# Side-chain changes in a nanobody against a SLAP domain-containing protein

The site examined on this SLAP domain-containing protein from Bacilli posed a problem of mixed chemistry. Its strands interleaved hydrophobic and polar side chains, while the neighbouring loops carried glutamines and lysines. A binder had to cover nonpolar surface without stranding the polar groups beside it. All structures and binding outcomes here were computed, not measured.

Target sequence: MTQTLQFEAAWDKTIANKDREKIKQEFIRVKENLSKEEKIQFTTLGHAINHKGELLVTVLVHNTSNSDFTFHHDTIQYHANGELIAGHIFTIPRLVIEKETSIPWTFIFPKQQILKKEIPSNGVILINKTSISGGFPSSTTDR

Starting nanobody (VHH): DVQLVESGGGLVQPGGSLRLSCAASESIFSNKLMAWYRQGPGEQRELVAVIFPKDETGYADSVKGRFTISRDNAKNMVYLLMSNLRPEDTAVYYCNRNNEDPWGQGTQVTVSS

A model of the two together, with the target as the first chain:
Amino acid sequence: MTQTLQFEAAWDKTIANKDREKIKQEFIRVKENLSKEEKIQFTTLGHAINHKGELLVTVLVHNTSNSDFTFHHDTIQYHANGELIAGHIFTIPRLVIEKETSIPWTFIFPKQQILKKEIPSNGVILINKTSISGGFPSSTTDR
Amino acid sequence: DVQLVESGGGLVQPGGSLRLSCAASESIFSNKLMAWYRQGPGEQRELVAVIFPKDETGYADSVKGRFTISRDNAKNMVYLLMSNLRPEDTAVYYCNRNNEDPWGQGTQVTVSS
């Protein structure tokens, strides 16, 4: 496994040292167990509600593939305790995740995309979910 | 250039039912989430129900068990079946993709005894 950790330029300039070390420790903890069959995977680092009522979900985004990845009209869902909390379509052209690279990112769900008033801890991010039963997607990323 | 047209609203008594329809001028539903929102007088627009490309659905707690979102991609239609309506469901209802322009004019639902 040659997975590396990077920080997006604006993040890199503003992140507090203690937060940087926490993210690095979490990356080290998970990197050896990342799936090779899933090209884009997520590790949740935390969530918050800001003063506008937006849901901020901070994750490590893991690109375990051999090609660069950028979010382009990707459906992102946040689930907690088996329930859908929020869903939104994201296009993030400034975030290019290089091959075999993990990077922290915060998804911001507009207030109007949130289904629940109370948001449990320990939620997970899913990208382009294709099955309600939790089975493998019937098609890969080309759909 | 996409146009969204909501219809099916009206005046109903508490406990009644309505079926709202959302027509799109173009085929925009099959690869996107679609949702119903509502806005009461003096309130911000809030999410009511969402449907995803493979027909997974989600509902606000205030309507769960009473409302059902569905769609017909061949007809470019999204629906909201509302049952057991309550006075607090009174609002203008809008359909939208991802909470983005353009918006339709909405359809008024009024629940009053």

Numbering is sequential along each chain and follows no antibody scheme. Every change was made in the binder, and each variant was compared with the template, the best design at that point.

## K54N and D101E

Given K54N in CDR2 and D101E in CDR3, the model expected improved binding. The lysine had rested against target T130; asparagine kept that contact and hydrogen-bonded to the backbone of K129 and T130. Position 101 stayed uninvolved, while binder R97 reached target I89. A neutral amide plausibly suited this lysine-bearing loop, although neither change was isolated. Both entered the template.

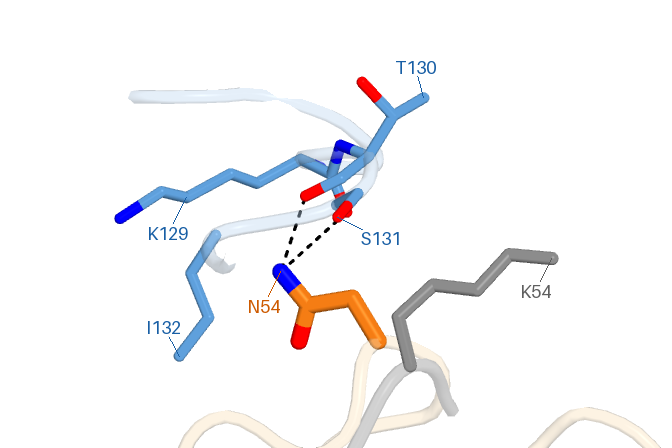
K54N is shown near target K129 and T130, with the old side chain gray, the new one orange and the target's residues blue. Only one of the repeated predictions is pictured each time, with dashes for its possible hydrogen bonds; the text counts only contacts that most of the models share.

## F29A and P53I

For F29A in CDR1 with P53I in CDR2, the predicted result was a gain over the template. Neither position held a steady target contact before or after. Binder K32 gained packing and a backbone hydrogen bond at target H73, while R97 left target I89 and N99 left Q112. The effect may have come through loop shape. Both changes were carried forward.

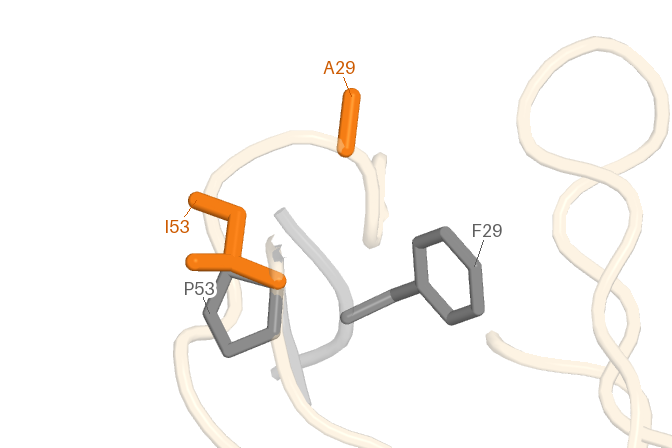
F29A and P53I are shown with the old binder laid onto the new pose and no target residue close enough to draw.

## N31I

With N31I in CDR1, predicted binding improved. Neither side chain engaged the target steadily, and binder K32 lost its packing against target H73, so the contacts did not explain the gain. The change joined the template.

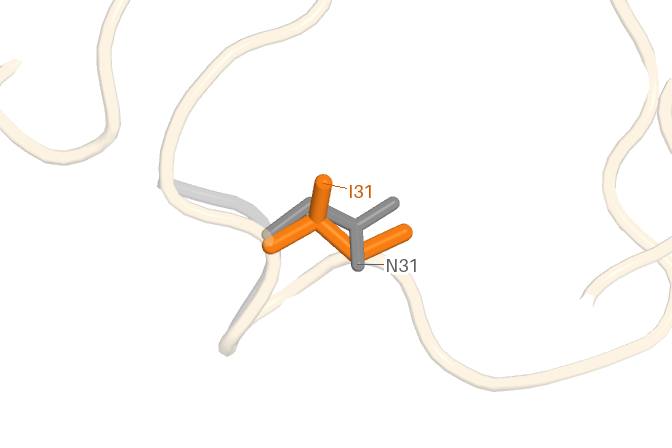
N31I is shown, with no target residue close enough to draw.

## Y59K

Introduced into CDR2, Y59K was roughly neutral for modelled binding. Tyrosine and lysine alike only grazed target L115 and K116, suggesting a peripheral position, while binder K32 again lay against target H73. The template was retained.

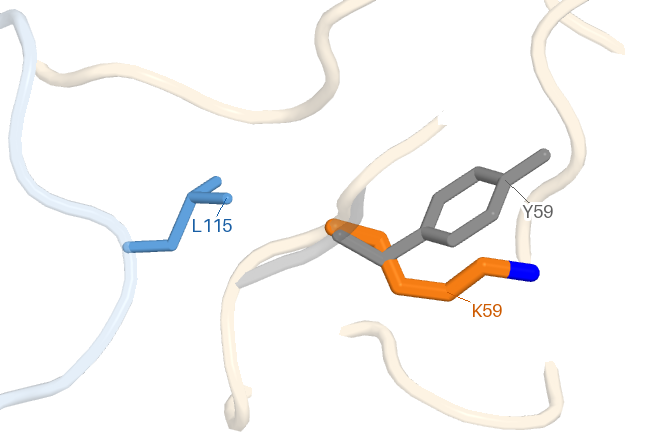
Y59K is shown near target L115.

## L33R

Under L33R in CDR1, predicted affinity fell sharply. Leucine had covered target H88 and I89, whereas arginine hydrogen-bonded to the G87 backbone. Binder N98 lost its hydrogen bonds to H88 and the I89 backbone. New contacts from binder K32 and Y37 evidently did not offset placing a long, charged side chain on this patch.

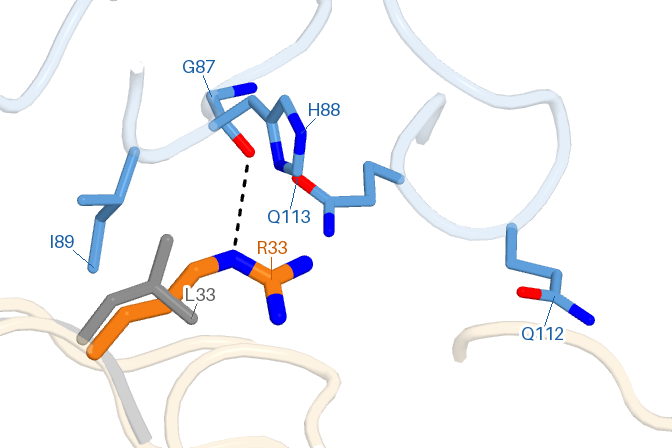
L33R is shown near target G87, H88 and I89.

## N54Y and G58P

Given N54Y and G58P in CDR2, the model expected diminished binding. Tyrosine traded the bond to the target K129 backbone for one to Q77 and lay along K129 to I132. Proline pressed on target L84 and L115, which glycine had only brushed. However, binder L33 left target H88 and I89, and F52 left G87, so the added bulk may have disturbed existing packing.

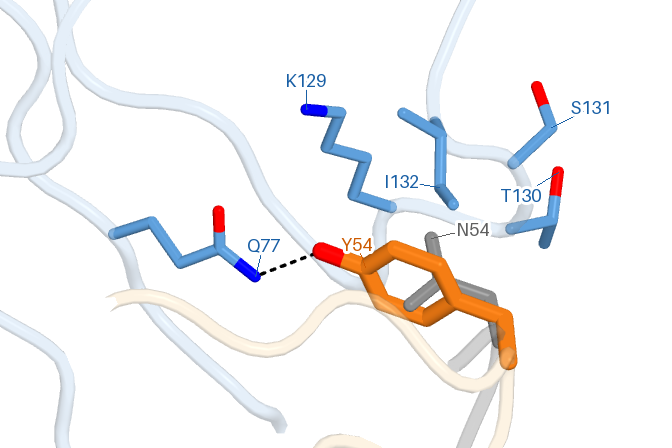
N54Y is shown near target Q77 and K129 to I132.

## F52L

For F52L in CDR2, the computed result was a large loss. Phenylalanine had spanned target T75, Q77, L84 and G87; leucine reached only Q77. Binder V50 and L33 picked up L84 and G87 respectively, but E56 lost its hydrogen bond to Q77 and its packing on K129. Hydrophobicity without the broad, flat ring appeared insufficient.

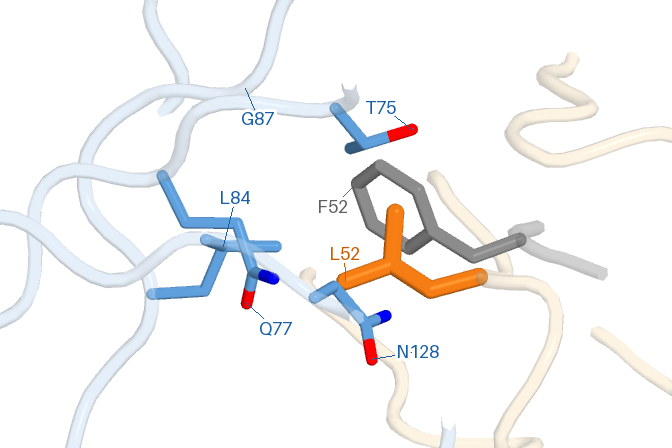
F52L is shown near target T75, Q77, L84 and G87.

## F52Y and Y59V

With F52Y and Y59V in CDR2, predicted binding suffered severely. Tyrosine kept target T75, Q77 and L84 but not G87, and binder L33 lost target H88. Valine remained marginal at target L115 and K116, where binder D61 gained contacts. The added hydroxyl may have fitted poorly, though Y59V could also have contributed.

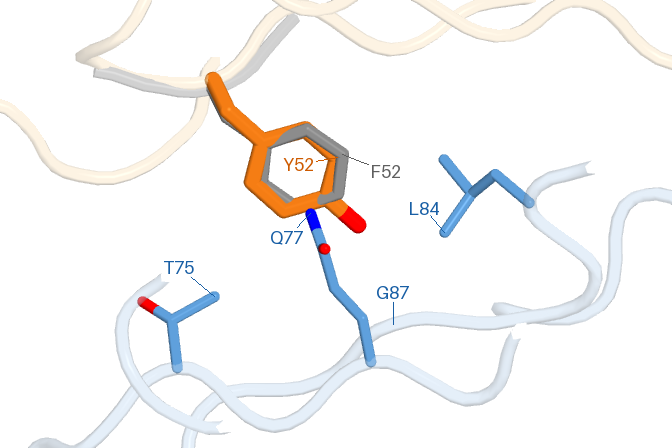
F52Y is shown near target T75, Q77, L84 and G87.

## E100D

Introduced into CDR3, E100D made little difference to modelled binding. It shortened an acidic side chain that had no steady target contact in either form. The template stayed as it was.

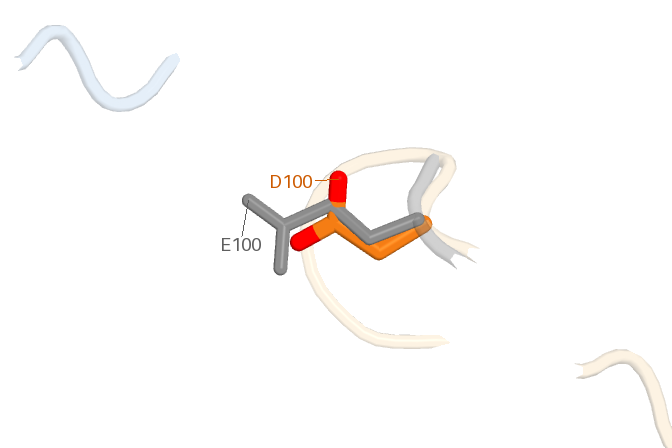
E100D is shown, with no target residue close enough to draw.

## N54D and E56H

Under N54D and E56H in CDR2, predicted affinity dropped steeply. Aspartate, whose side chain cannot donate a hydrogen bond, lost the bond to the target K129 backbone. Histidine merely skimmed target Q77 and H79, giving up glutamate's hydrogen bond to Q77 and salt bridge with K129. Binder D61 also approached the like-charged target E83. Any of these could have contributed.

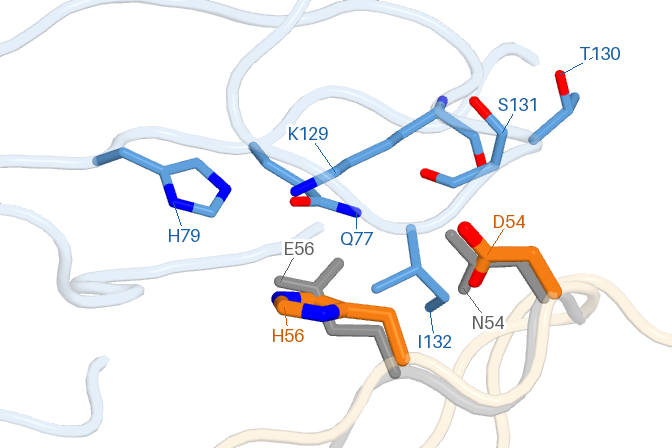
E56H and N54D are shown near target Q77, H79, K129 and T130.

## F52R and N54K

Given F52R and N54K in CDR2, the model expected greatly diminished binding. No reliable arrangement emerged, so new contacts could not be assigned. The changes removed the ring covering target L84 and the amide bonded to K129, and added positive charge near that lysine, a plausible source of repulsion.

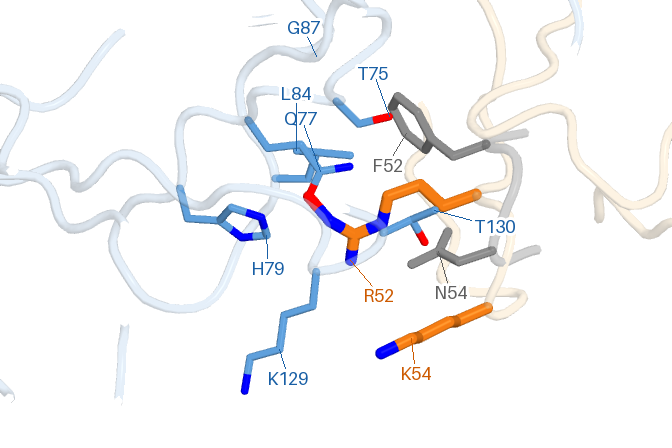
F52R and N54K are shown near target Q77, L84, K129 and T130.

## G58E and N98R

For G58E in CDR2 with N98R in CDR3, the predicted result was a heavy loss. The complex could not be modelled with confidence. Glycine had sat at the edge of target L84 and L115, and asparagine had hydrogen-bonded to H88, Q113 and the I89 backbone. Either large, charged replacement might have been hard to accommodate.

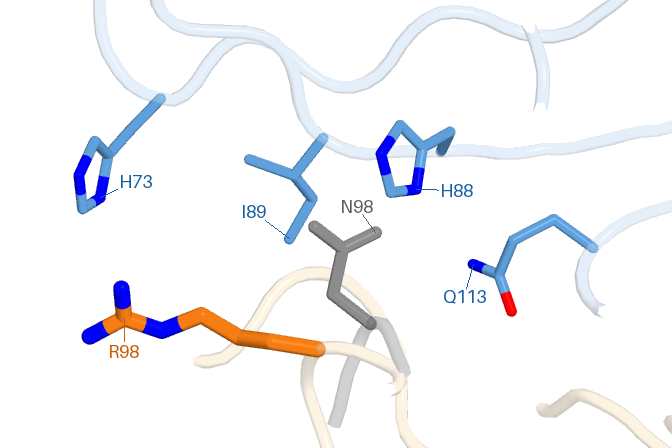
N98R is shown near target H88, I89 and Q113, with the variant laid onto the earlier design's pose.

## N54E and E56D

With N54E and E56D in CDR2, predicted binding suffered. Glutamate 54 rested on target T130 but lost the bond to the K129 backbone. Aspartate 56 kept the hydrogen bond to Q77 without the salt bridge to K129, suggesting that reach mattered as well as charge.

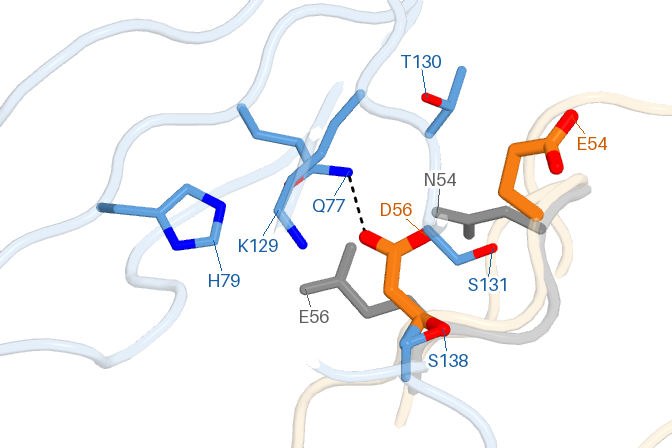
E56D and N54E are shown near target Q77, K129 and T130.

## F52R

Introduced alone into CDR2, F52R was a major setback for modelled binding. Again the binder found no dependable placement, showing that this change sufficed without N54K. A flexible cation was presumably a poor substitute for the ring across target T75, Q77, L84 and G87.

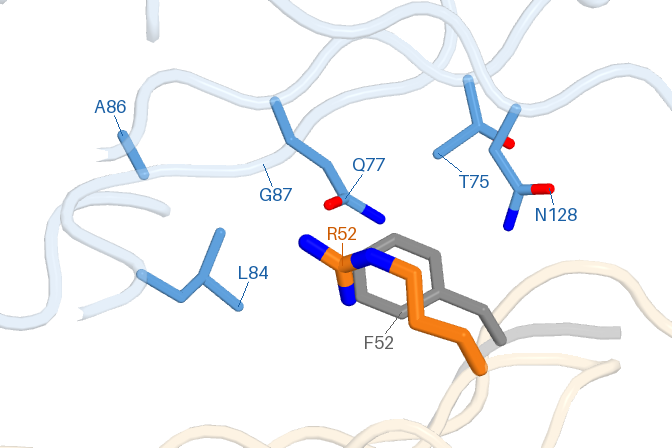
F52R is shown near target T75, Q77, L84 and G87.

## F52P and Y59V

Under F52P and Y59V in CDR2, predicted affinity went far down. Proline touched target Q77 and L84 but not T75 or G87, and previously peripheral position 59 formed a backbone hydrogen bond with K116. As with leucine, binder V50 met target L84 while E56 lost its bond to Q77, suggesting that the aromatic ring helped position its neighbours.

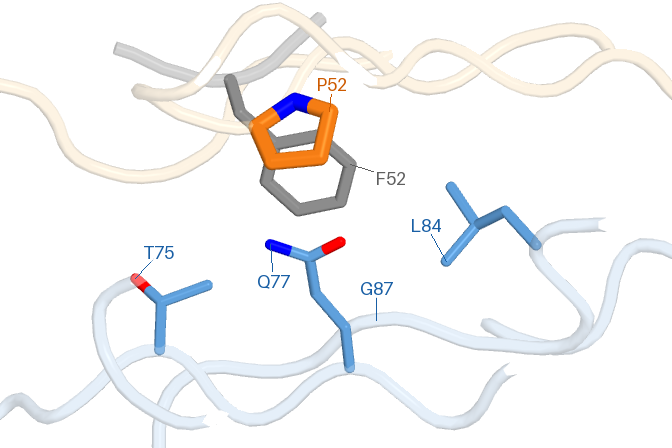
F52P is shown near target T75, Q77, L84 and G87.

## N98V

Given N98V in CDR3, the model expected much weaker binding. Valine rested against target Q113 but could not reproduce asparagine's hydrogen bonds to H88, Q113 and the I89 backbone. Binder N99 bonded to H88 instead, while L33 lost contact with it. The position appeared to need an amide's ability to both donate and accept hydrogen bonds.

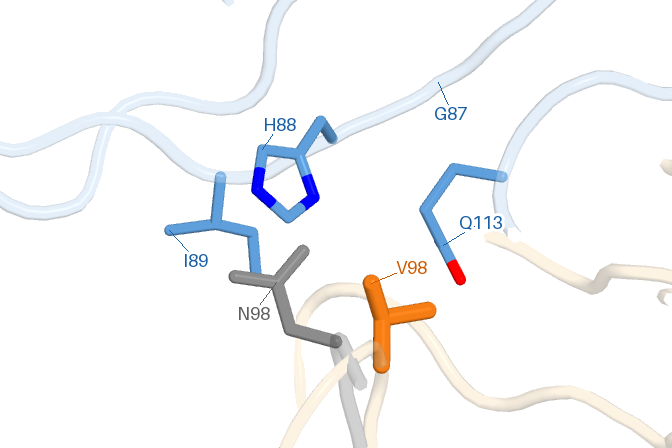
N98V is shown near target H88, I89 and Q113.

## F52G and N54D

For F52G with N54D in CDR2, the computed result was a large loss. Glycine scarcely reached target Q77, aspartate left K129, and the binder shifted. Binder K32 moved from target H73 to T75 and N128, while E56 lost its bond to Q77. The space vacated by the ring probably encouraged this rearrangement.

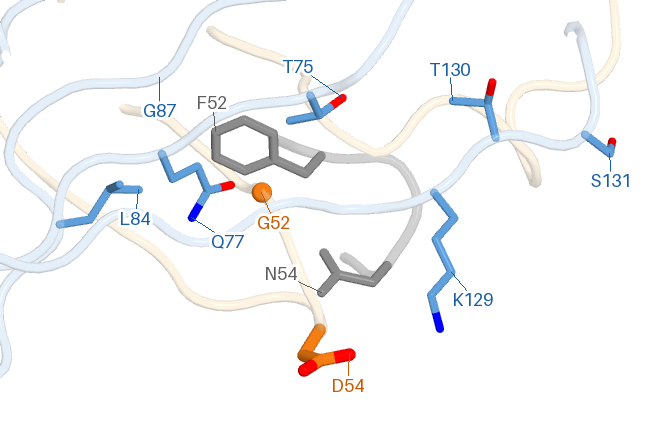
F52G and N54D are shown near target Q77, L84, K129 and T130.

## E56N and N98S

With E56N in CDR2 and N98S in CDR3, predicted binding suffered badly. Asparagine 56 lay against target I132, forfeiting the bond to Q77 and the salt bridge with K129. Serine 98 retained a hydrogen bond to H88 and contact with I89, but lost the bonds to Q113 and the I89 backbone. Both polar networks thinned, so their contributions could not be separated.

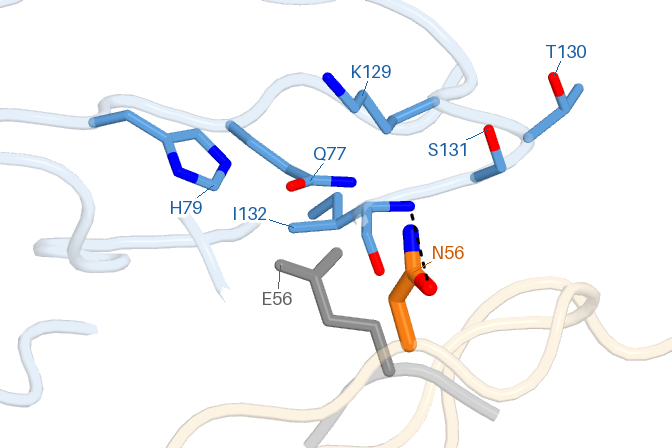
E56N is shown near target Q77, K129 and I132.

## What the target wants from a binder

The best design carried F29A, N31I, P53I, K54N and D101E. It was predicted to bind far better than the starting nanobody, through a confidently modelled interface.

Final sequence: DVQLVESGGGLVQPGGSLRLSCAASESIASIKLMAWYRQGPGEQRELVAVIFINDETGYADSVKGRFTISRDNAKNMVYLLMSNLRPEDTAVYYCNRNNEEPWGQGTQVTVSS

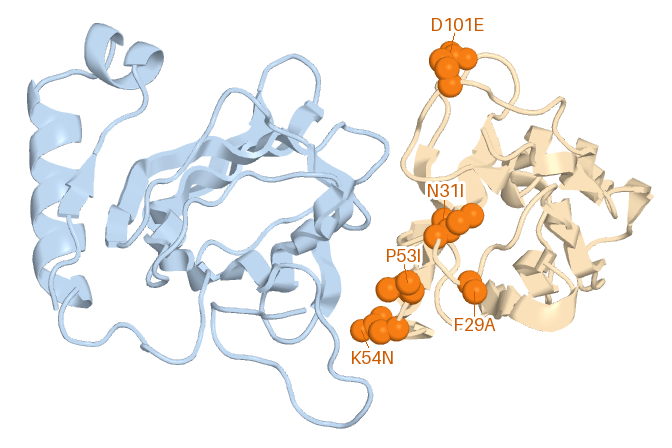
The final complex is shown with the target pale blue, the binder pale orange and side chains differing from the start as orange spheres.

The predictions favored phenylalanine at binder position 52 over target T75, Q77, L84 and G87, leucine at 33 against H88 and I89, and asparagine at 98 bonding to H88, Q113 and the I89 backbone. Single changes supported each. Paired changes suggested, less firmly, asparagine at 54 for the K129 backbone and glutamate at 56, long enough to bridge Q77 and K129.

Binder Y37 and L47 lay along the target's Q112 to L115 loop, while D61 and K64 formed salt bridges with target K116 and E83 respectively; these framework positions were never varied.

The predictions disfavored arginine at 33 or 52, smaller side chains at 52, and loss of the amide at 98. Apart from position 54, the retained changes lay outside steady target contact, so the models favored preserving the central contacts while varying the loop residues around them.